Client: The target is the RWD domain of mouse E3 ubiquitin-protein ligase RNF14: DELLALASIYDADEFRKAESVQGGETRIYLDLPQNFKIFVSGNSNESLQNSGFEYTICFLPPLVLNFELPPDYPSSSPPSFTLSGKWLSPTQLSALCKHLDNLWEEHRGRVVLFAWMQFLKEETLTY

The starting design is a 64-residue minibinder: SSREEFKALKKELREILKAIMNGAKIEDFDFDELEEKLKKHMSEEEARKFMEYFIRFAESLASN

Predicted structure:
Amino acid sequence: DELLALASIYDADEFRKAESVQGGETRIYLDLPQNFKIFVSGNSNESLQNSGFEYTICFLPPLVLNFELPPDYPSSSPPSFTLSGKWLSPTQLSALCKHLDNLWEEHRGRVVLFAWMQFLKEETLTY
Amino acid sequence: SSREEFKALKKELREILKAIMNGAKIEDFDFDELEEKLKKHMSEEEARKFMEYFIRFAESLASN
């Protein structure tokens, strides 16, 4: 039920339930500070008329959380998980994972995936 | 656009869940209004079922 609820309140590119196991993958797209800019060269088969133009963009590659729910989740065990982020250091990823463990301890006996997803979305840039 | 409106509604639903996790009372939210908003994007039956599941999930997030 948790997985179906999450799939309904997140877009398909943010949350995907696995078909054959109790598990899935979530991609966490972070909110970037205003005026995050890149220099754009055309990346389609149509060259941009604005060659050499700066663009303001609002995204980084997402964090990816892969998880499986053990049979005794949420009563006794947390989800097993791996967390990936192409732009994060191993130290930052370790700190984020530690906080996920802390959130589980605060939620013990209750489902925790939504809390994990909200934390990752809102606080990752502070690490 | 209708797609962006639906995405904003999903975000609103997630903010409600976050508030409930932090101690907000489920009764303080107008779920009838939310169901009406959902009807713009799905059938009445689908919206009612969605809200039923959403409320049950919100209750599971509330502190015991």
């Amino acid at each position: 039920d948790e997985l179906l609820a999450l799939a309904s309140i997140y877009d398909a590119d943010e949350f995907r339930k696995a078909e054959s196991v109790q598990g899935g993958e979530t991609r966490i797209y972070l909110d970037l500070p205003q005026n995050f800019k890149i220099f754009v060269s055309g990346n389609s088969n149509e060259s941009l008329q604005n060659s050499g133009f700066e663009y303001t963009i609002c995204f980084l590659p997402p964090l990816v959380l892969n998880f499986e729910l053990p049979p005794d989740y949420p009563s006794s065990s947390p989800p097993s998980f791996t967390l990936s982020g192409k732009w994060l250091s191993p130290t930052q990823l370790s700190a984020l994972c530690k906080h996920l463990d802390n959130l589980w301890e605060e939620h013990r006996g209750r489902v925790v995936l939504f809390a994990w997803m909200q934390f990752l979305k809102e606080e990752t840039l502070t690490y | 656009s209708s797609r962006e409106e639906f995405k904003a509604l999903k975000k609103e639903l997630r903010e409600i869940l976050k508030a409930i996790m932090n101690g907000a009372k489920i009764e303080d939210f107008d779920f009838d209004e939310l169901e009406e908003k959902l009807k713009k994007h799905m059938s009445e039956e689908e919206a009612r079922k969605f809200m039923e599941y959403f409320i049950r999930f919100a209750e599971s997030l509330a502190s015991n």

What is the site like?

Consultant: It is mostly helical. Binder helices 1 and 3 cover a hydrophobic patch formed by target A5, L6, I9, F114 and A115, while binder K10, K18 and R56 form salt bridges to target D11, E122 and D1, respectively. All structures and outcomes here are computed, not measured.

Client: Is the first candidate, E27P, good or bad for binding?

Consultant: Neither, by prediction. This binder loop position has no lasting target contact as glutamate or proline. Binder N64 gains a hydrogen bond to target R110, but the starting design remains the running best.

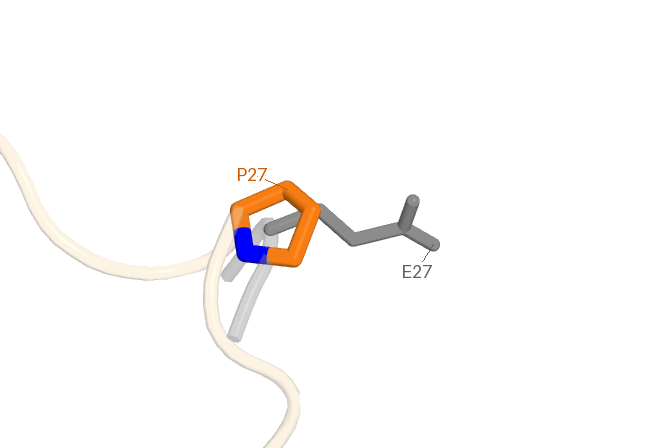
E27P, with no target residue near enough to draw; close-ups show old side chains in gray, new ones in orange and target residues in blue. Dashes in these pictures mark polar contacts in a single prediction; the text follows the consensus of the predictions, so the two can differ.

Client: If R14W/R56Y were the only difference from the running best, would binding remain the same?

Consultant: No, predicted binding falls sharply. Binder R14, in helix 1, hydrogen-bonds to the target's I9 backbone and lies against I9, Y10 and F114; binder R56, in helix 3, pairs with target D1. Aromatic rings may be unable to replace those polar interactions, but the candidate cannot be placed reliably, and neither swap can be blamed alone.

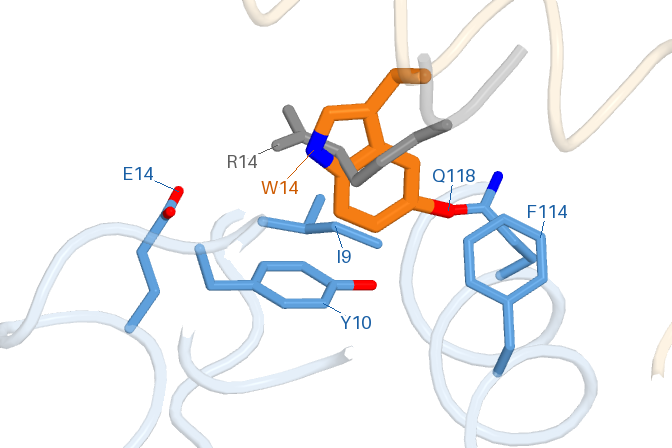
R14W with target I9, Y10, E14, F114 and Q118.

Client: Does M21L/F57Y make the association less stable?

Consultant: No, modelled stability is about the same, so neither swap is kept. In binder helix 1, L21 covers target F114 and A115 as methionine does. In helix 3, Y57 retains phenylalanine's contacts with target E2, A5 and L6, reaches V111 and F114, and hydrogen-bonds to E2 and the F114 backbone. Binder L61 loses target F114, so gains and losses may cancel.

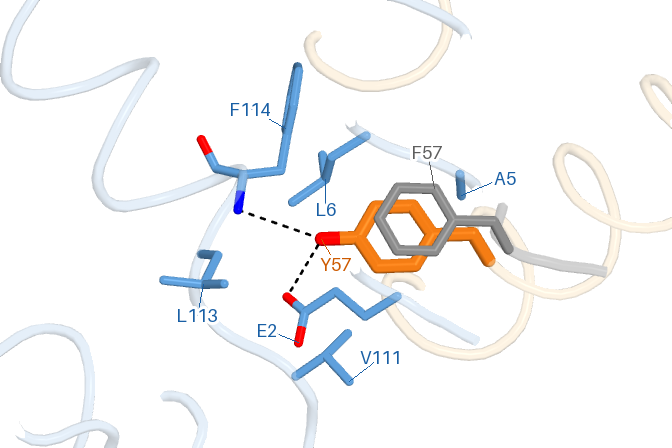
F57Y with target E2, A5, L6, V111, L113 and F114.

Client: If K7Y/K18L/A62W went into the binder, would the complex be more or less stable?

Consultant: Less stable, by prediction. In helix 1, Y7 still rests against target D11, while L18 trades the salt bridge to target E122 for contact with F114 and Q118. Binder loop position 62 goes from grazing target R110 to a backbone hydrogen bond with it. Binder K10 also loses its bridge to target D11, so lost charge pairing is a plausible cause.

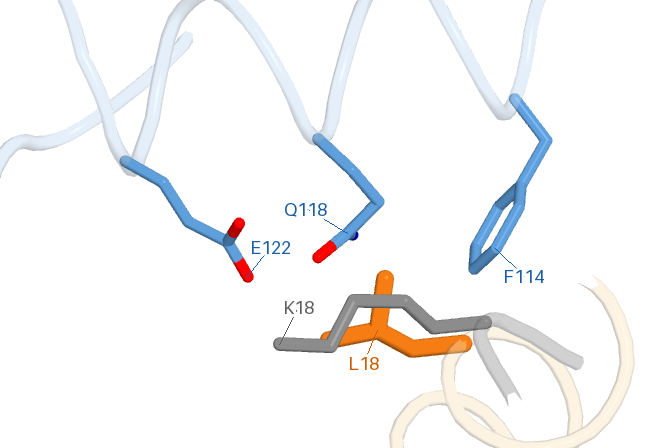
K18L with target F114, Q118 and E122.

Client: What would you expect L13M to do to binding strength, if anything?

Consultant: Probably nothing. Neither side chain at this helix 1 position touches the target consistently. Contacts shift elsewhere, with binder F50 replacing F54 against target I9, but the running best stands.

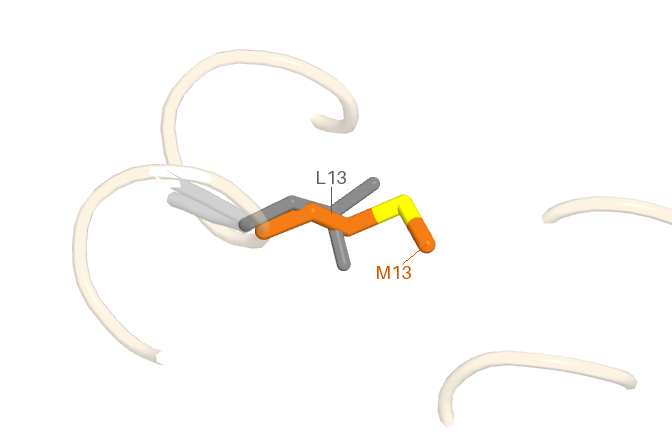
L13M, with no target residue close enough to show.

Client: Following Y53N/F57Y, how does the binder compare with the running best?

Consultant: It is predicted to bind better and becomes the running best. In helix 3, Y53 has no persistent contact, whereas the smaller N53 meets target L4. Binder Y57 keeps its ring against target E2, A5 and L6, adds V111 and F114, and hydrogen-bonds to E2. Tyrosine seems suited to a hydrophobic patch with an acidic edge, but F57Y gives no gain alongside M21L, so the credit belongs to the pair.

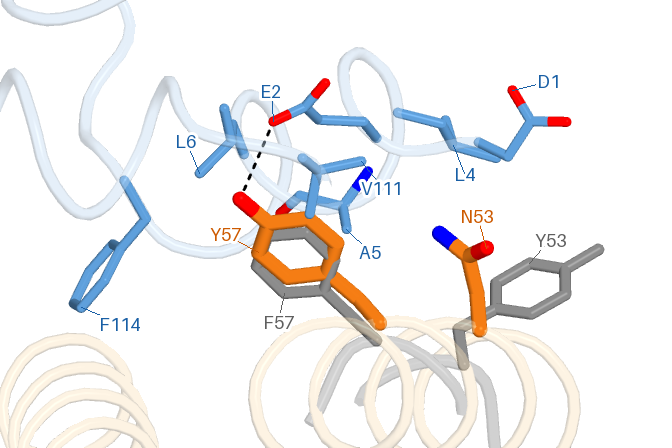
Y53N/F57Y with target D1, E2, L4, A5, L6, V111 and F114.

Client: Good or bad for binding: K7R/K11R?

Consultant: Neither, in the predictions, and the pair is set aside. In helix 1, R7 turns a simple contact with target D11 into a salt bridge, while binder position 11 stays unengaged. An exposed charge pair may add little because water competes for both partners.

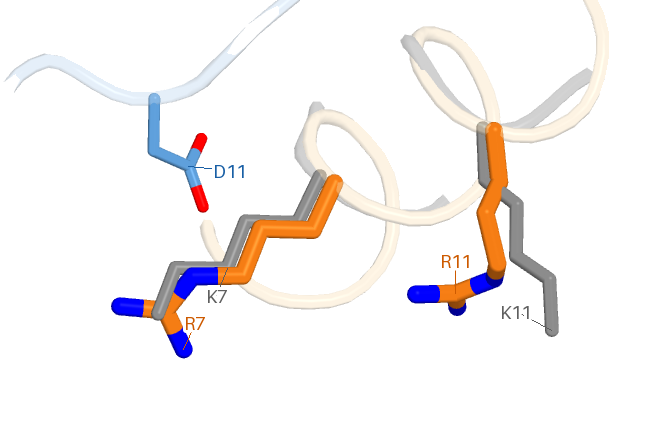
K7R/K11R with target D11.

Client: With F50V/Y57L/S60E as the only difference, would binding remain the same?

Consultant: Yes, predicted binding is about level, and the running best stays. All three sit in helix 3. V50 keeps target S8 but loses I9. Binder L57 keeps target E2, A5 and L6 but gives up V111, F114 and the hydrogen bond. Binder E60 settles against target V111, which serine only brushes, perhaps offsetting the loss of both rings.

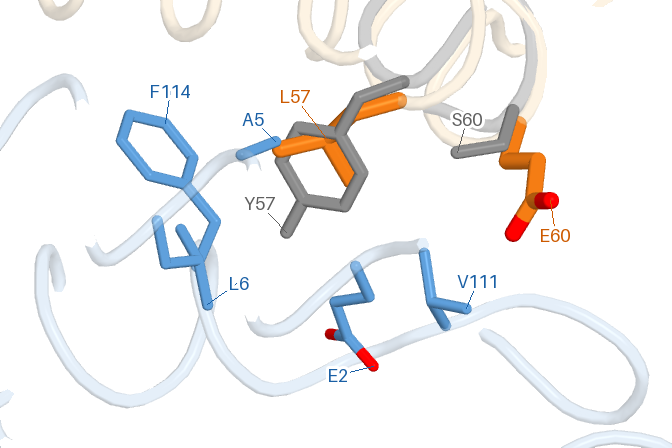
Y57L/S60E with target E2, A5, L6, V111 and F114.

Client: Does K7R/E33Y/H41F make the association less stable?

Consultant: No, it is modelled as slightly more stable, and all three swaps carry forward. Binder R7 again forms a salt bridge to target D11. Positions 33 and 41, in helix 2, have no regular target contact before or after. Since the same bridge brings no gain in K7R/K11R, the contacts do not explain this small improvement.

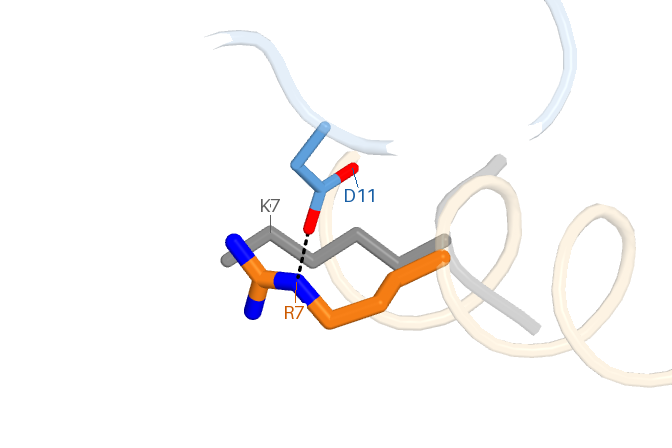
K7R with target D11.

Client: If F50V/R56S went in, would the complex be more or less stable?

Consultant: About equally stable, as computed, so neither is adopted. In helix 3, V50 again holds target S8 and loses I9. Binder R56 already lacks its original salt bridge in the running best, so serine, also out of contact, probably has little to lose.

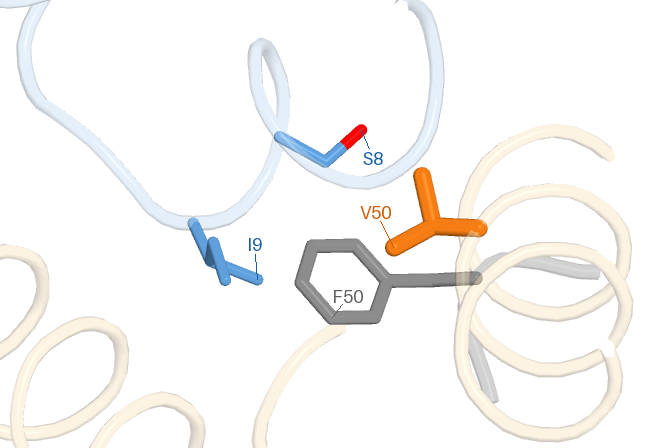
F50V with target S8 and I9.

Client: What effect, if any, would you expect from M21L/F50V?

Consultant: I would expect weaker binding. Binder L21 preserves the contacts with target F114 and A115, while V50 loses target I9. Elsewhere, binder R7 loses its salt bridge and binder L61 leaves target F114. Each swap appears in other candidates without a net cost, so the penalty may depend on the combination or the surrounding sequence.

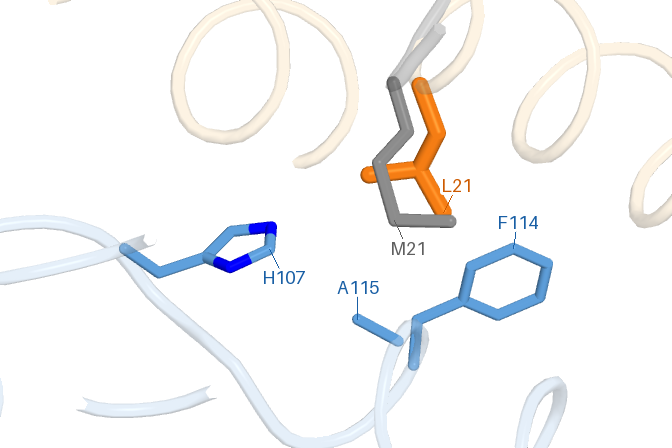
M21L with target H107, F114 and A115.

Client: Following S2R/R7K/N53L, how does binding compare with the running best?

Consultant: It is predicted to be worse. In helix 1, position 2 stays unengaged and K7 keeps the bridge to target D11. In the running best, binder N53 now hydrogen-bonds to the target's D1 backbone; leucine lies against D1, L4 and A5 but has no polar group for that bond. This loss may matter, as may binder E15 approaching the similarly charged target E122.

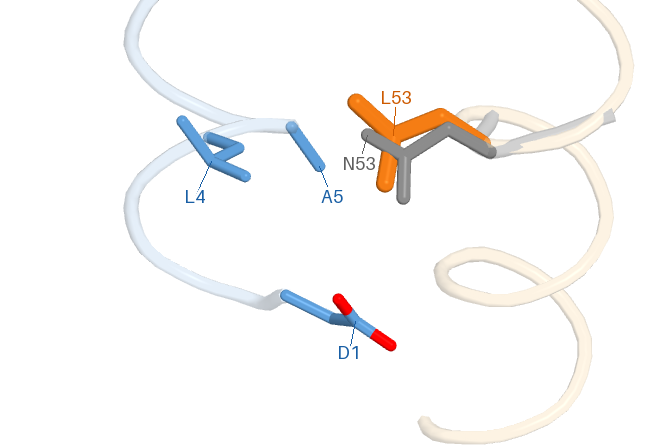
N53L with target D1, L4 and A5.

Client: Is N53W/S60I good or bad for binding?

Consultant: Bad, by a large predicted margin. In helix 3, W53 exchanges the bond to target D1 for contact with L4, and I60 presses on target V111, which serine only skims. Binder L61 loses target V111 and F114, binder R7 loses its bridge, and binder E15 again nears target E122. The added bulk may disturb how both helices sit, though neither swap is isolated.

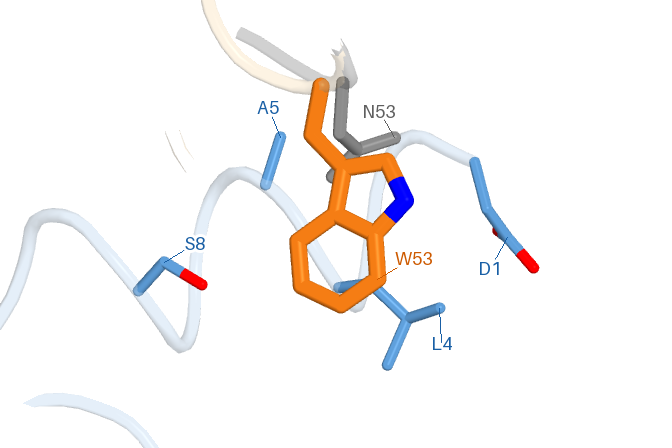
N53W with target D1, L4, A5 and S8.

Client: If M21D were the only difference from the running best, would binding remain the same?

Consultant: No, predicted binding increases, and the swap is kept. In helix 1, methionine rests on target F114 and A115; aspartate instead hydrogen-bonds to target H107 and forms a salt bridge with R110. Binder Y57 also gains a bond to the target's F114 backbone, although binder L61 loses contact with that residue. This lone swap earns the credit, plausibly because its carboxylate complements polar groups that methionine and leucine cannot.

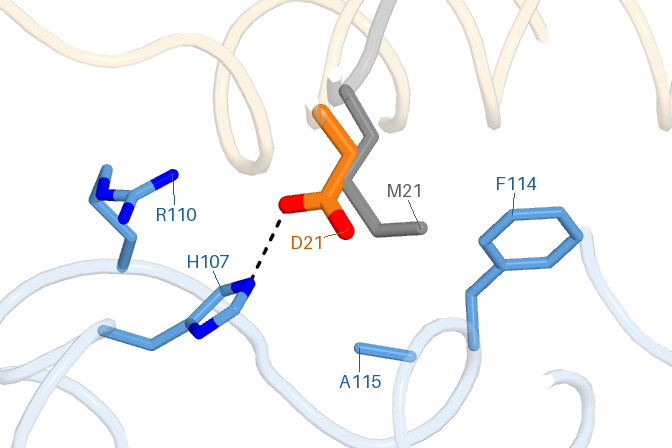
M21D with target H107, R110, F114 and A115.

Client: Which design is best overall?

Consultant: That candidate, which carries K7R/M21D/E33Y/H41F/Y53N/F57Y and is predicted to bind far better than the start. Its sequence is: SSREEFRALKKELREILKAIDNGAKIEDFDFDYLEEKLKKFMSEEEARKFMENFIRYAESLASN

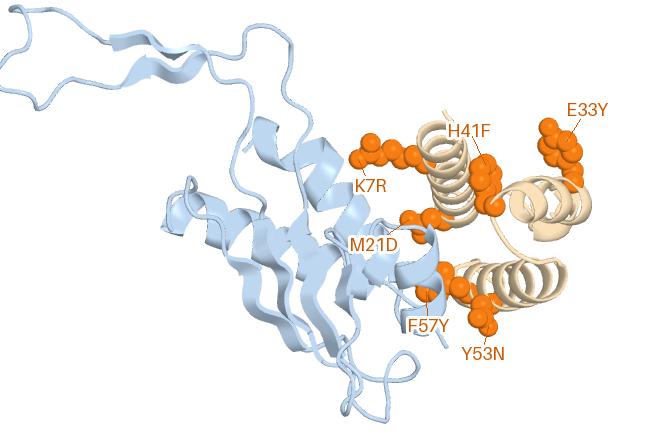
The final complex, with the target pale blue, the binder pale orange and side chains that differ from the start as orange spheres.

Client: What does this target want from a binder?

Consultant: The predictions favor a covered hydrophobic center ringed by matching charges. Binder L13, F50 and F54 cover target I9, binder L17 meets target F114, and binder R14 spans both while bonding to the I9 backbone. Binder Y57 combines packing with hydrogen bonds, though leucine is tolerated there in one combination. Binder S60 and L61 add backbone bonds to target V111 and R110.

Around that center, they favor positive side chains at binder 7 and 10 for target D11 and at 18 for target E122, with aspartate at 21 for target H107 and R110. Small, polar asparagine appears to suit binder 53, although it has no steady contact in the final complex.

They disfavor the combinations that replace binder R14 or K18, put large hydrophobic residues in place of N53, or pair M21L with F50V. Those warnings come from grouped swaps; the clearest evidence for a single position is the predicted gain from aspartate at 21.